# An antibody Fv against phosphoribosyl-ATP diphosphatase

The target is phosphoribosyl-ATP diphosphatase from Flavobacteriia, an enzyme of histidine biosynthesis; the sequence here may be just one domain of it. Its site is mostly helical, with exposed leucines set among charged side chains and a short loop between two of the helices.

Target sequence: MSKKFPFLKKLEHQMEEAKLNDSEYKRIRKKYRSGAAQIAKKMGEEAVEMVIASGEESDEDFLEESADVLYYYLLALHNRGFSLRDVLLILKNRHKDA

Starting Fv: VH: QVQLQESGPGLVKPSETLSLTCTVSGFSISTLHLHWVRQAPGKGLEWLGVILISGSTSYNTPFTSRLTISVDTSKNQFSLKLSSVTAADTAVYYCARSLLSYIDHWGQGTLVTVSS VL: EIVLTQSPDFQSVTPKEKVTITCRASQSDFIEIHWYQQKPDQSPKLLIKHTDELESGIPSRFSGSGSGTDFTLTINSLEAEDAATYYCQQRELFRLTFGQGTKLEIK

This is the structural model for those sequences.
């Protein structure tokens, strides 16, 4: 997984470091300081924008909103002390049962 | 700058409750997962439990009926209570923190002896 | 519940030699391993996270590798101060599991 998507590994590493340390990744740290409610609000707003884009907007707009959903989704996971790995394990276990 | 420090009585009588406090500095206790781990003399590391960022707790199976982990955000402290102790609970007790799956900082450790 | 079994339990080592410690998981499902060093009368210290990522401030002679059920900690050119007990660790859900430890002593 990480070999196939090296930027995804890099992004999660930055989110991990920003949560553990105050000295790096100022933009991410600012988002953590805004709090769990604000992160959840942003994720919900981007999800709505993605839904609108899927029906009415260009492929470029859809991809932009999809990227924003992914970003805030990962940020919300890291803010609670989880990573994409935790979610993928759940999905992997569901696939085995199906 | 990140520091965790255990405090509490070093001697506890059998059947009583072992009570420890971890005081932290250099981070807010509400931003990371907080663990208790112990080590009996000459033995390996034994995970006791965690209080998650959400405030939910998870305890190692042998301790589910005896262990309580709680947090006091205003004092930047979290605590351990282990009831009905026996000599088998004699150990060095560590508090620790994690974000994901690993512990990046440990407390100094405090020896608790269970003896009559 | 995943059990971690380390090998060997104990090893007497000579400075400057290469040392390899193994950690075997009882199940292979999406496991990653973290490694800790514990010197006598000290608390554990993180060495390697996420199987192969060296923690900041840890000497480059330490490395980690592995996948599936088999993981290794390697010390290239052992130093005298590396005499310690080493633990592997994983997390399943919210539970942390430690291996039983590997003690290294200097000959």
């Amino acid at each position: 997984m990480s070999k196939k998507f090296p930027f995804l590994k890099k992004l999660e590493h930055q989110m991990e470091e920003a949560k553990l340390n105050d000295s790096e990744y100022k933009r991410i740290r600012k988002k953590y300081r805004s709090g769990a409610a604000q992160i959840a609000k942003k994720m919900g707003e981007e999800a709505v924008e993605m839904v609108i884009a899927s029906g009415e907007e260009s492929d470029e707009d859809f991809l932009e909103e999809s990227a924003d959903v992914l970003y805030y989704y990962l940020l919300a996971l890291h803010n609670r002390g989880f990573s994409l790995r935790d979610v993928l394990l759940i999905l992997k276990n569901r696939h085995k049962d199906a | 700058q990140v520091q965790l420090q255990e405090s509490g009585p070093g001697l506890v009588k059998p059947s009583e409750t072992l009570s420890l406090t971890c005081t932290v500095s250099g981070f807010s206790i509400s931003t990371l997962h907080l663990h208790w781990v112990r080590q009996a003399p000459g033995k390996g590391l034994e995970w006791l439990g965690v209080i998650l960022i959400s405030g939910s707790t998870s305890y190692n199976t042998p301790f589910t009926s005896r262990l309580t982990i709680s947090v006091d955000t205003s004092k930047n402290q979290f605590s351990l209570k282990l009831s009905s102790v026996t000599a088998a609970d004699t150990a060095v007790y560590y508090c620790a923190r994690s974000l994901l799956s690993y512990i990046d900082h440990w407390g100094q450790g405090t020896l608790v002896t269970v003896s009559s | 519940e995943i059990v971690l079994t380390q090998s060997p339990d104990f090893q007497s080592v000579t400075p400057k030699e290469k040392v390899t410690i193994t950690c075997r998981a009882s199940q292979s499902d999406f496991i990653e391993i973290h490694w800790y060093q514990q010197k006598p009368d000290q608390s554990p210290k993180l060495l390697i996270k996420h199987t192969d990522e060296l923690e900041s401030g840890i000497p480059s002679r330490f490395s980690g590798s592995g996948s599936g059920t088999d993981f290794t900690l390697t010390i290239n050119s052992l130093e005298a101060e590396d005499a310690a007990t080493y633990y592997c660790q994983q997390r399943e859900l919210f539970r942390l599991t430690f291996g039983q430890g590997t003690k290294l002593e200097i000959k």

All structures and binding outcomes here come from a computational prediction, and none has been measured in an experiment. Numbering is sequential along each chain and follows no antibody scheme. Binder residues are labelled VH or VL, and unlabelled residues belong to the target.

At the start, the VH loops cover Glu16, Lys19, Leu20 and the loop around Gly81, while VL reaches Arg85, Asp86, Leu88 and Leu89. Each mutant is made from, and compared with, the baseline, meaning the best design so far.

## The VH loops around Glu16, Lys19 and Leu20

VH Leu100Thr, in CDR-H3, comes out ahead in the prediction and becomes the baseline. The leucine lies against Glu16, His78, Gly81, Phe82 and Ser83, whereas threonine trades that broad contact for a hydrogen bond to Glu16. A small hydroxyl side chain is plausibly a better neighbour for a carboxylate than a hydrocarbon is. Among the changes elsewhere, VH Arg97 gains a hydrogen bond to the Leu20 backbone, and VL Ile31 loses its backbone bond with Arg85.

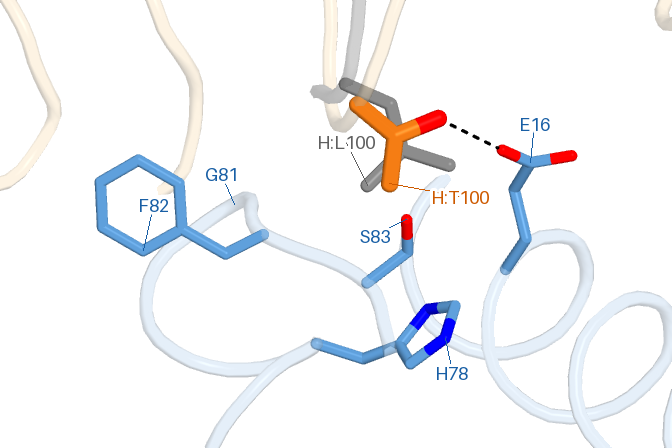
VH Leu100Thr, with the old side chain in gray, the new one in orange, and target Glu16, His78, Gly81, Phe82 and Ser83 in blue. Each close-up shows one of several predicted models, with close polar atoms joined by dashes; the text follows the consensus of the predictions, so the two can differ.

VH Thr31Ser, in CDR-H1, is predicted to be tolerated, with no gain, so the baseline stands. Threonine only grazes Lys19, and with serine a backbone hydrogen bond forms to that residue. Such a bond needs no particular side chain, and it seems to count for little here.

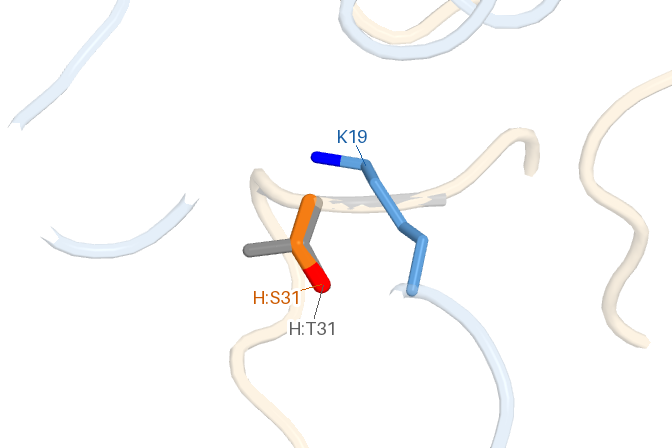
VH Thr31Ser beside target Lys19.

With VH Arg97Gln, at the base of CDR-H3, the mutant comes out behind in the prediction, and arginine stays. The shorter, neutral glutamine loses the hydrogen bond to the Leu20 backbone and finds no lasting partner on the target. Although VH Phe27 now meets Leu20, VH Leu32 comes away from it and VH Leu99 leaves Gly81. This suggests that the arginine helps to position the surrounding loops.

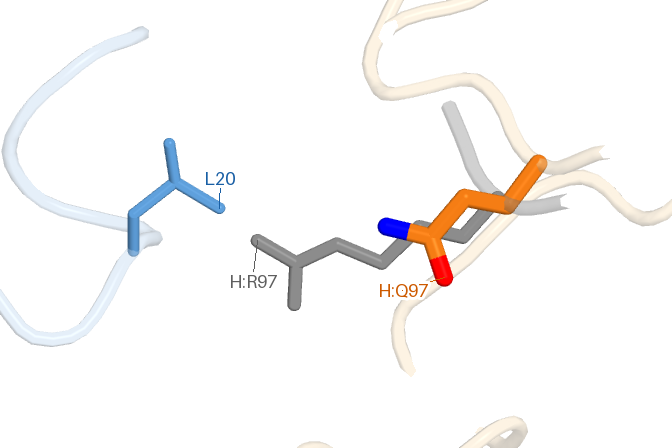
VH Arg97Gln beside target Leu20.

## The flanks at Leu89 and Lys19

The paired swap VL Phe30Leu/Glu92Gln is predicted to be advantageous, and both changes enter the baseline. In CDR-L1, leucine does what phenylalanine does, resting on Leu88, Leu89 and Lys92 and keeping the backbone hydrogen bond with Arg85. In CDR-L3, glutamine settles against Leu89, where glutamate makes no consistent contact. VL Ser28 also gains a backbone bond with Lys92. A neutral amide should be easier than a charge to place beside a leucine, but this mutant alone cannot divide the credit.

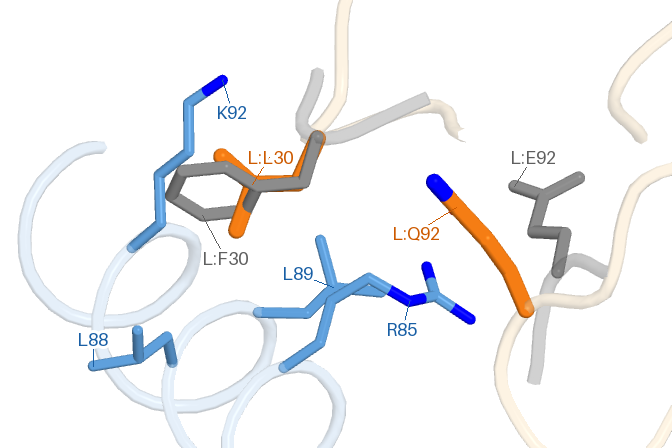
VL Phe30Leu/Glu92Gln with target Arg85, Leu88, Leu89 and Lys92.

On this new baseline, VH Thr31Ser leaves the prediction about level and is not kept. This time threonine has the backbone hydrogen bond with Lys19 and serine merely brushes it; the bond from VH Arg97 to Leu20 also disappears. Since the Lys19 bond comes and goes with either residue, it is probably marginal.

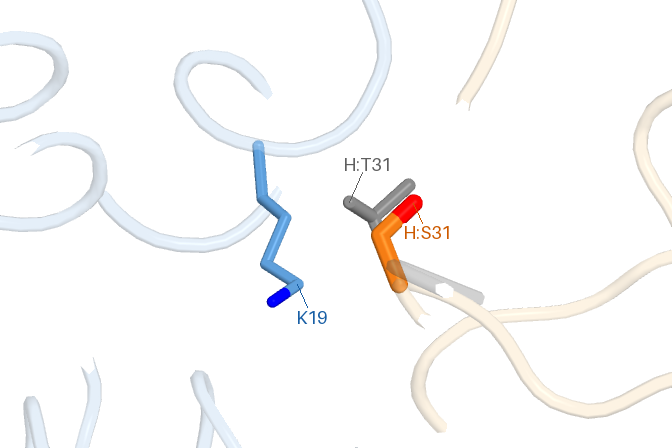
VH Thr31Ser and target Lys19.

## CDR-H3 and CDR-L3, from Glu16 to Asp86

VH Leu99Tyr/Thr100Tyr is predicted to be damaging and is set aside. VH Tyr99 still lies against Glu16, Lys19 and Leu20, and exchanges contact with Gly81 for a hydrogen bond to the His78 backbone. VH Tyr100 covers Glu16, His78, Gly81 and Phe82, much like the original leucine, but lacks threonine's hydrogen bond. Meanwhile VH Thr31 loses its bond with Lys19, and VH Leu32 and VH Arg97 lose their hold on Leu20. The large rings may push the neighbouring residues away, though neither swap is tested alone.

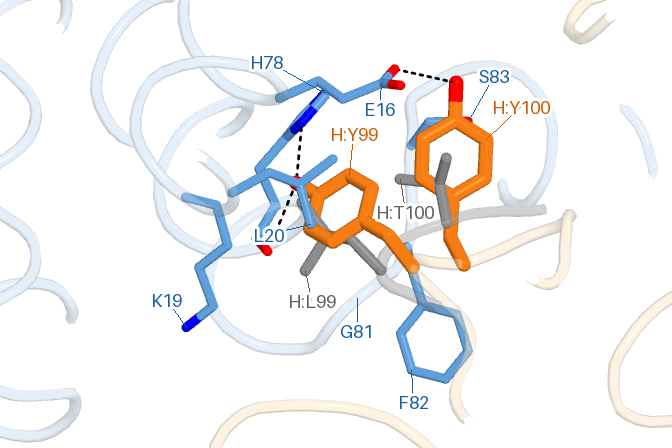
VH Leu99Tyr/Thr100Tyr among target Glu16, Lys19, Leu20, His78, Gly81 and Phe82.

For VH Leu99Asn/VL Glu32Asp, the prediction is essentially unchanged, and so is the baseline. Asparagine gives up leucine's contacts with Leu20 and Gly81 but hydrogen-bonds to Glu16, Lys19 and the His78 backbone. The aspartate preserves glutamate's salt bridge with Arg85. However, VH Tyr102 and VL His50 both lose their hydrogen bonds to Glu16. New polar contacts appear to replace existing ones, for no net benefit.

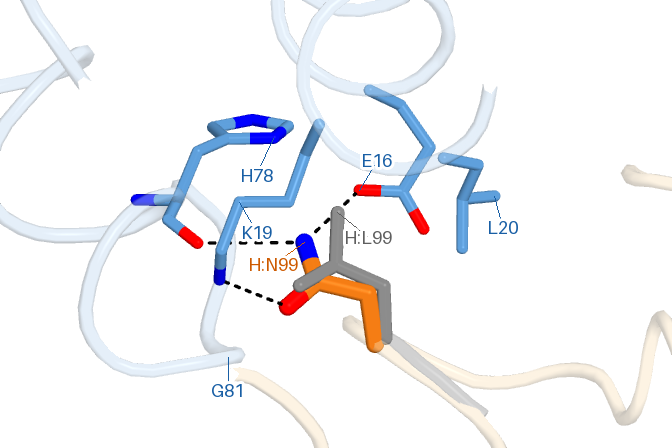
VH Leu99Asn with target Glu16, Lys19, Leu20, His78 and Gly81.

VH Asp104Gly/VL Arg91Phe falls behind in the prediction, and neither swap is retained. VL Arg91 forms a salt bridge with Asp86, despite sitting near the positive Arg85. Phenylalanine keeps the backbone bond with Arg85 and removes the repulsion, but also removes the bridge. VH Asp104 hardly reaches Leu20, and glycine makes no stable contact, yet nearby VH Arg97 and VH Tyr102 lose their hydrogen bonds to the target. The cost could come from the missing salt bridge, a more flexible CDR-H3, or both.

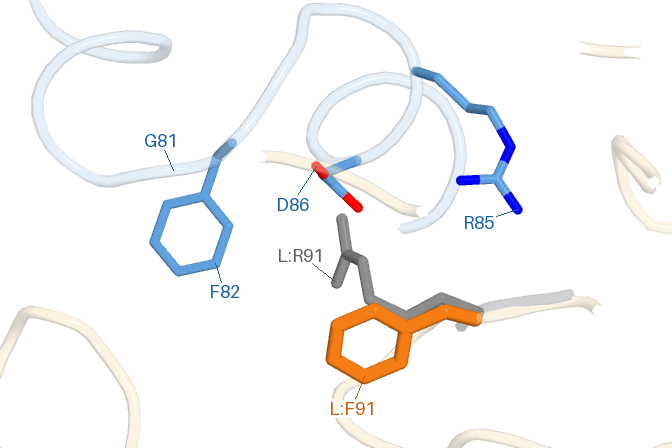
VL Arg91Phe with target Gly81, Phe82, Arg85 and Asp86.

## CDR-L1 and CDR-L2

The reversion VL Leu30Phe is predicted to be neutral, so leucine remains. Phenylalanine touches the same Leu88, Leu89 and Lys92 and also leans on Arg85, while VL Ser28 loses its bond with Lys92. This separates the earlier pair of swaps: because VL position 30 makes little difference, VL Glu92Gln probably supplies most of that gain.

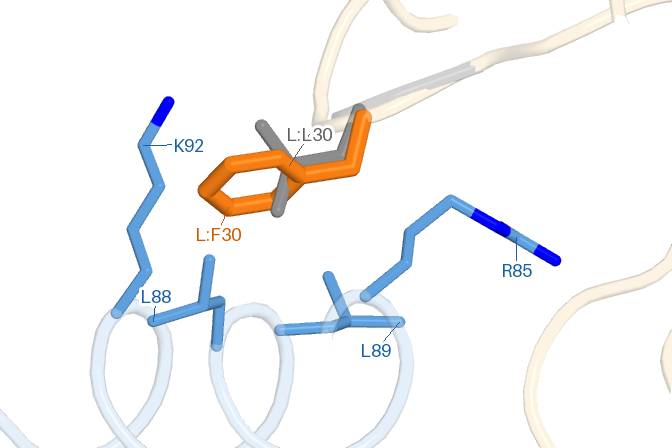
VL Leu30Phe against target Arg85, Leu88, Leu89 and Lys92.

VL Glu53Ile, in CDR-L2, comes out ahead in the prediction and is carried forward. Glutamate forms a salt bridge with Lys9, whereas isoleucine nestles against both Lys9 and His13. Around it, the framework residue VL Lys49 now touches and hydrogen-bonds to His13, and VL His50 gains a backbone bond with Lys9, although VH Thr31 loses its bond with Lys19. Exposed salt bridges are often worth little because water competes for both partners. The branched, nonpolar side chain seems to let this part of VL fit the helix more closely.

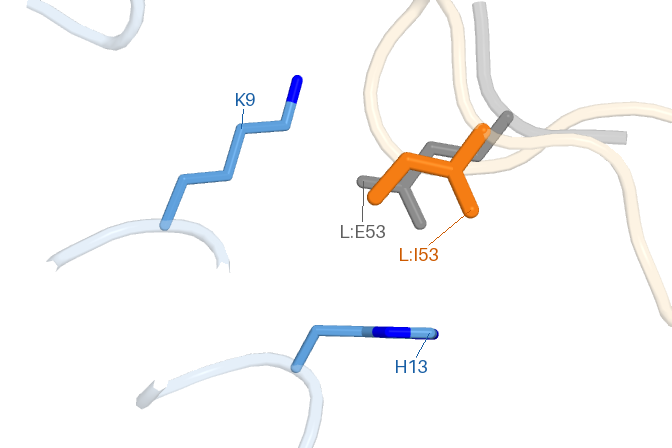
VL Glu53Ile beside target Lys9 and His13.

VL Ser28Asp makes no appreciable difference to the prediction and is not adopted. Both residues form a backbone hydrogen bond with Lys92. The added carboxylate finds no salt bridge, consistent with a position that engages the target through its main chain.

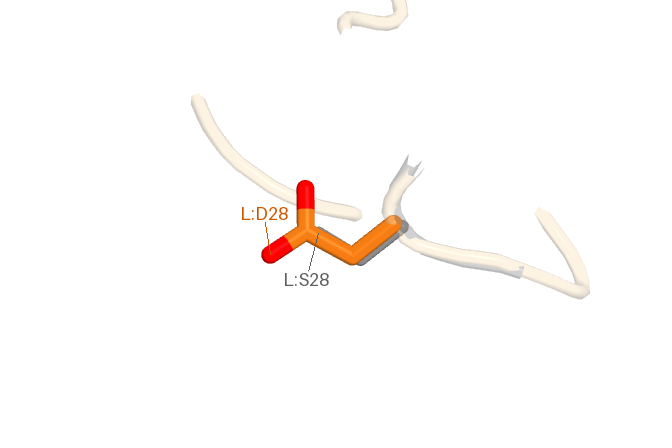
VL Ser28Asp, with no target residue near enough to be drawn.

The swap VL Leu30Tyr is predicted to be tolerated, without displacing the baseline. Like phenylalanine, tyrosine retains leucine's contacts and adds one with Arg85. VL Asp29 now touches Lys92 and VL Glu32 pairs with Arg85, but the VL Ser28 bond is lost. The hydroxyl makes no hydrogen bond to the target, and leucine apparently covers this patch well enough already.

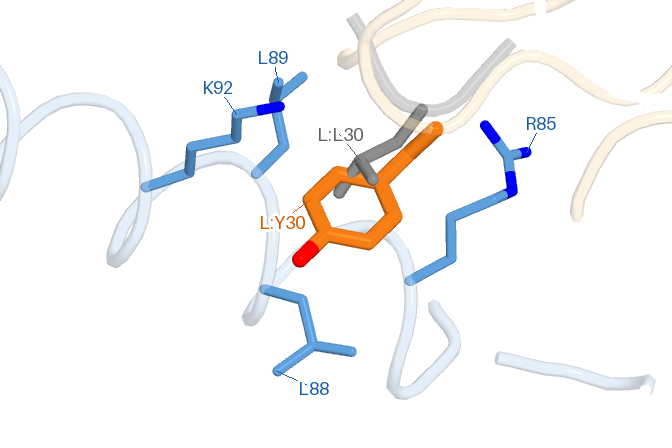
VL Leu30Tyr against target Arg85, Leu88, Leu89 and Lys92.

## The leucine patches under CDR-H3 and CDR-L1

VH Arg97Val/Leu99Tyr comes out far behind in the prediction and is discarded. The tyrosine keeps contact with Glu16, Lys19 and Leu20, leaves Gly81, and hydrogen-bonds to target Tyr32 and the His78 backbone. Arginine only skims Leu20 in this baseline, and valine has no persistent contact, so the direct contacts do not explain so large a drop. One clue is that VH Leu32 again parts from Leu20, as it does in the earlier mutants containing VH Gln97 or VH Tyr99. Either swap may disturb the arrangement of the VH loops.

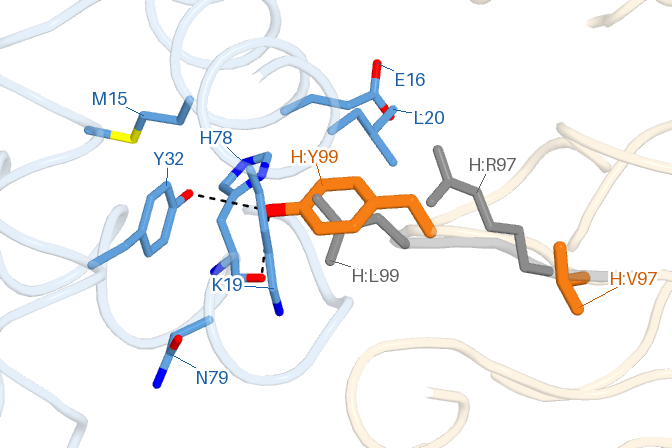
VH Arg97Val/Leu99Tyr with target Glu16, Lys19, Leu20, Tyr32 and His78.

VL Leu30Phe/Leu96Met comes out about even in the prediction, leaving the baseline as it is. Phenylalanine once more adds Arg85 to leucine's contacts, and neither side chain at VL position 96, in CDR-L3, engages the target in a lasting way. Nearby changes seem to cancel: VL Glu32 gains a salt bridge with Arg85 and VL Leu93 meets Leu89, while VL Ser28 and VL Arg91 lose backbone bonds.

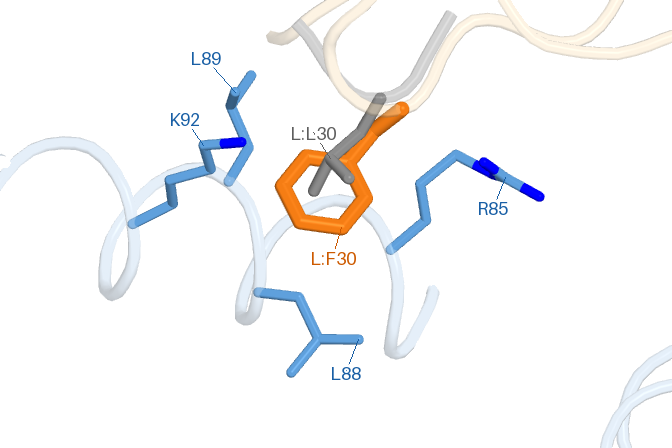
VL Leu30Phe with target Arg85, Leu88, Leu89 and Lys92.

VH Arg97Val/VL Leu30Asn is predicted to be severely damaging and is not kept. Asparagine hydrogen-bonds to Arg85 but abandons Leu88, Leu89 and Lys92, which leucine, phenylalanine and tyrosine all cover. Valine again lacks even arginine's light touch on Leu20. VH Leu32 separates from Leu20 as VH Phe27 moves in, and VH Leu99 leaves Gly81, the same pattern seen with VH Arg97Gln. Both an uncovered hydrophobic patch and shifted VH loops may contribute, in unknown shares.

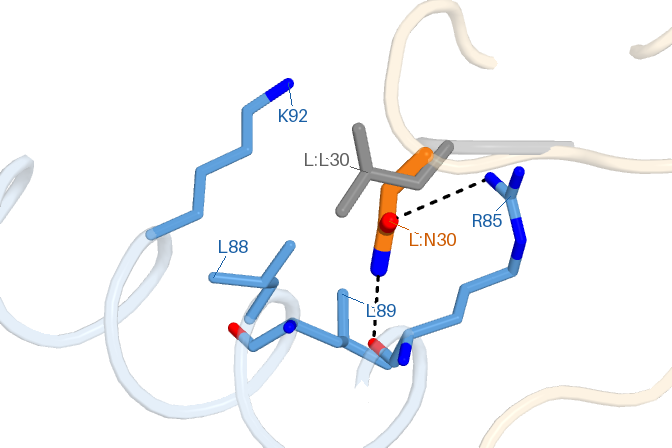
VL Leu30Asn with target Arg85, Leu88, Leu89 and Lys92.

## The interface as a whole

The best design overall carries VH Leu100Thr and VL Phe30Leu/Glu53Ile/Glu92Gln. It comes out far ahead of the starting Fv in the prediction, and its interface is modelled with confidence.

Final Fv: VH: QVQLQESGPGLVKPSETLSLTCTVSGFSISTLHLHWVRQAPGKGLEWLGVILISGSTSYNTPFTSRLTISVDTSKNQFSLKLSSVTAADTAVYYCARSLTSYIDHWGQGTLVTVSS VL: EIVLTQSPDFQSVTPKEKVTITCRASQSDLIEIHWYQQKPDQSPKLLIKHTDILESGIPSRFSGSGSGTDFTLTINSLEAEDAATYYCQQRQLFRLTFGQGTKLEIK

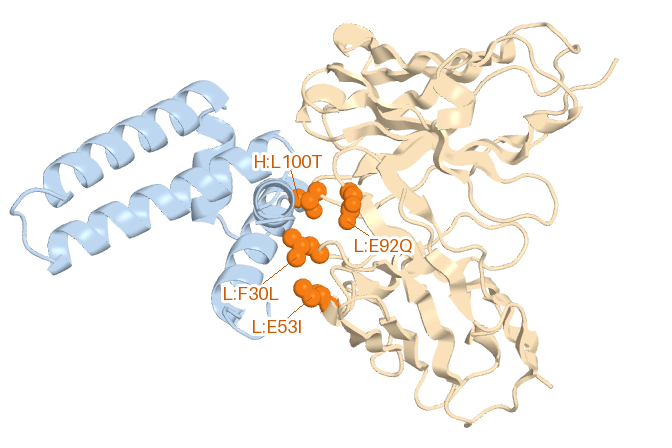
The whole final complex, with the target in pale blue, the binder in pale orange, and the side chains that differ from the start as orange spheres.

Around Glu16, the predictions favor hydrogen-bonding partners: a small hydroxyl side chain at VH position 100, supported by VH Tyr102 and VL His50. Leu20 is covered by VH Leu32 and VH Leu99, although asparagine at VH position 99 is tolerated in a paired swap. VH Ile53, VH His33 and VL Phe94 hold Arg80, Gly81 and Phe82, respectively. Arginine is favored at VH position 97 despite its slight direct contact, probably because it supports the loops.

On the VL side, the predictions favor uncharged side chains against the target's exposed helical surfaces: isoleucine at VL position 53 for Lys9 and His13, glutamine at VL position 92 for Leu89, and leucine or an aromatic ring at VL position 30 for Leu88 and Leu89. Salt bridges border these patches, joining VL Arg91 to Asp86, VL Lys49 to Glu17, VL Asp52 to Lys9 and VL Asp29 to Lys92. The swaps tried at VH position 31 and VL positions 28 and 96 matter little.

The predictions argue against replacing VH Arg97. On the less certain evidence of paired swaps, they also disfavor tyrosines at VH positions 99 and 100, a small polar residue at VL position 30, and removing VL Arg91 together with VH Asp104. Added hydrogen bonds bring no predicted gain in the mutants that also give up contact with the target's exposed leucines.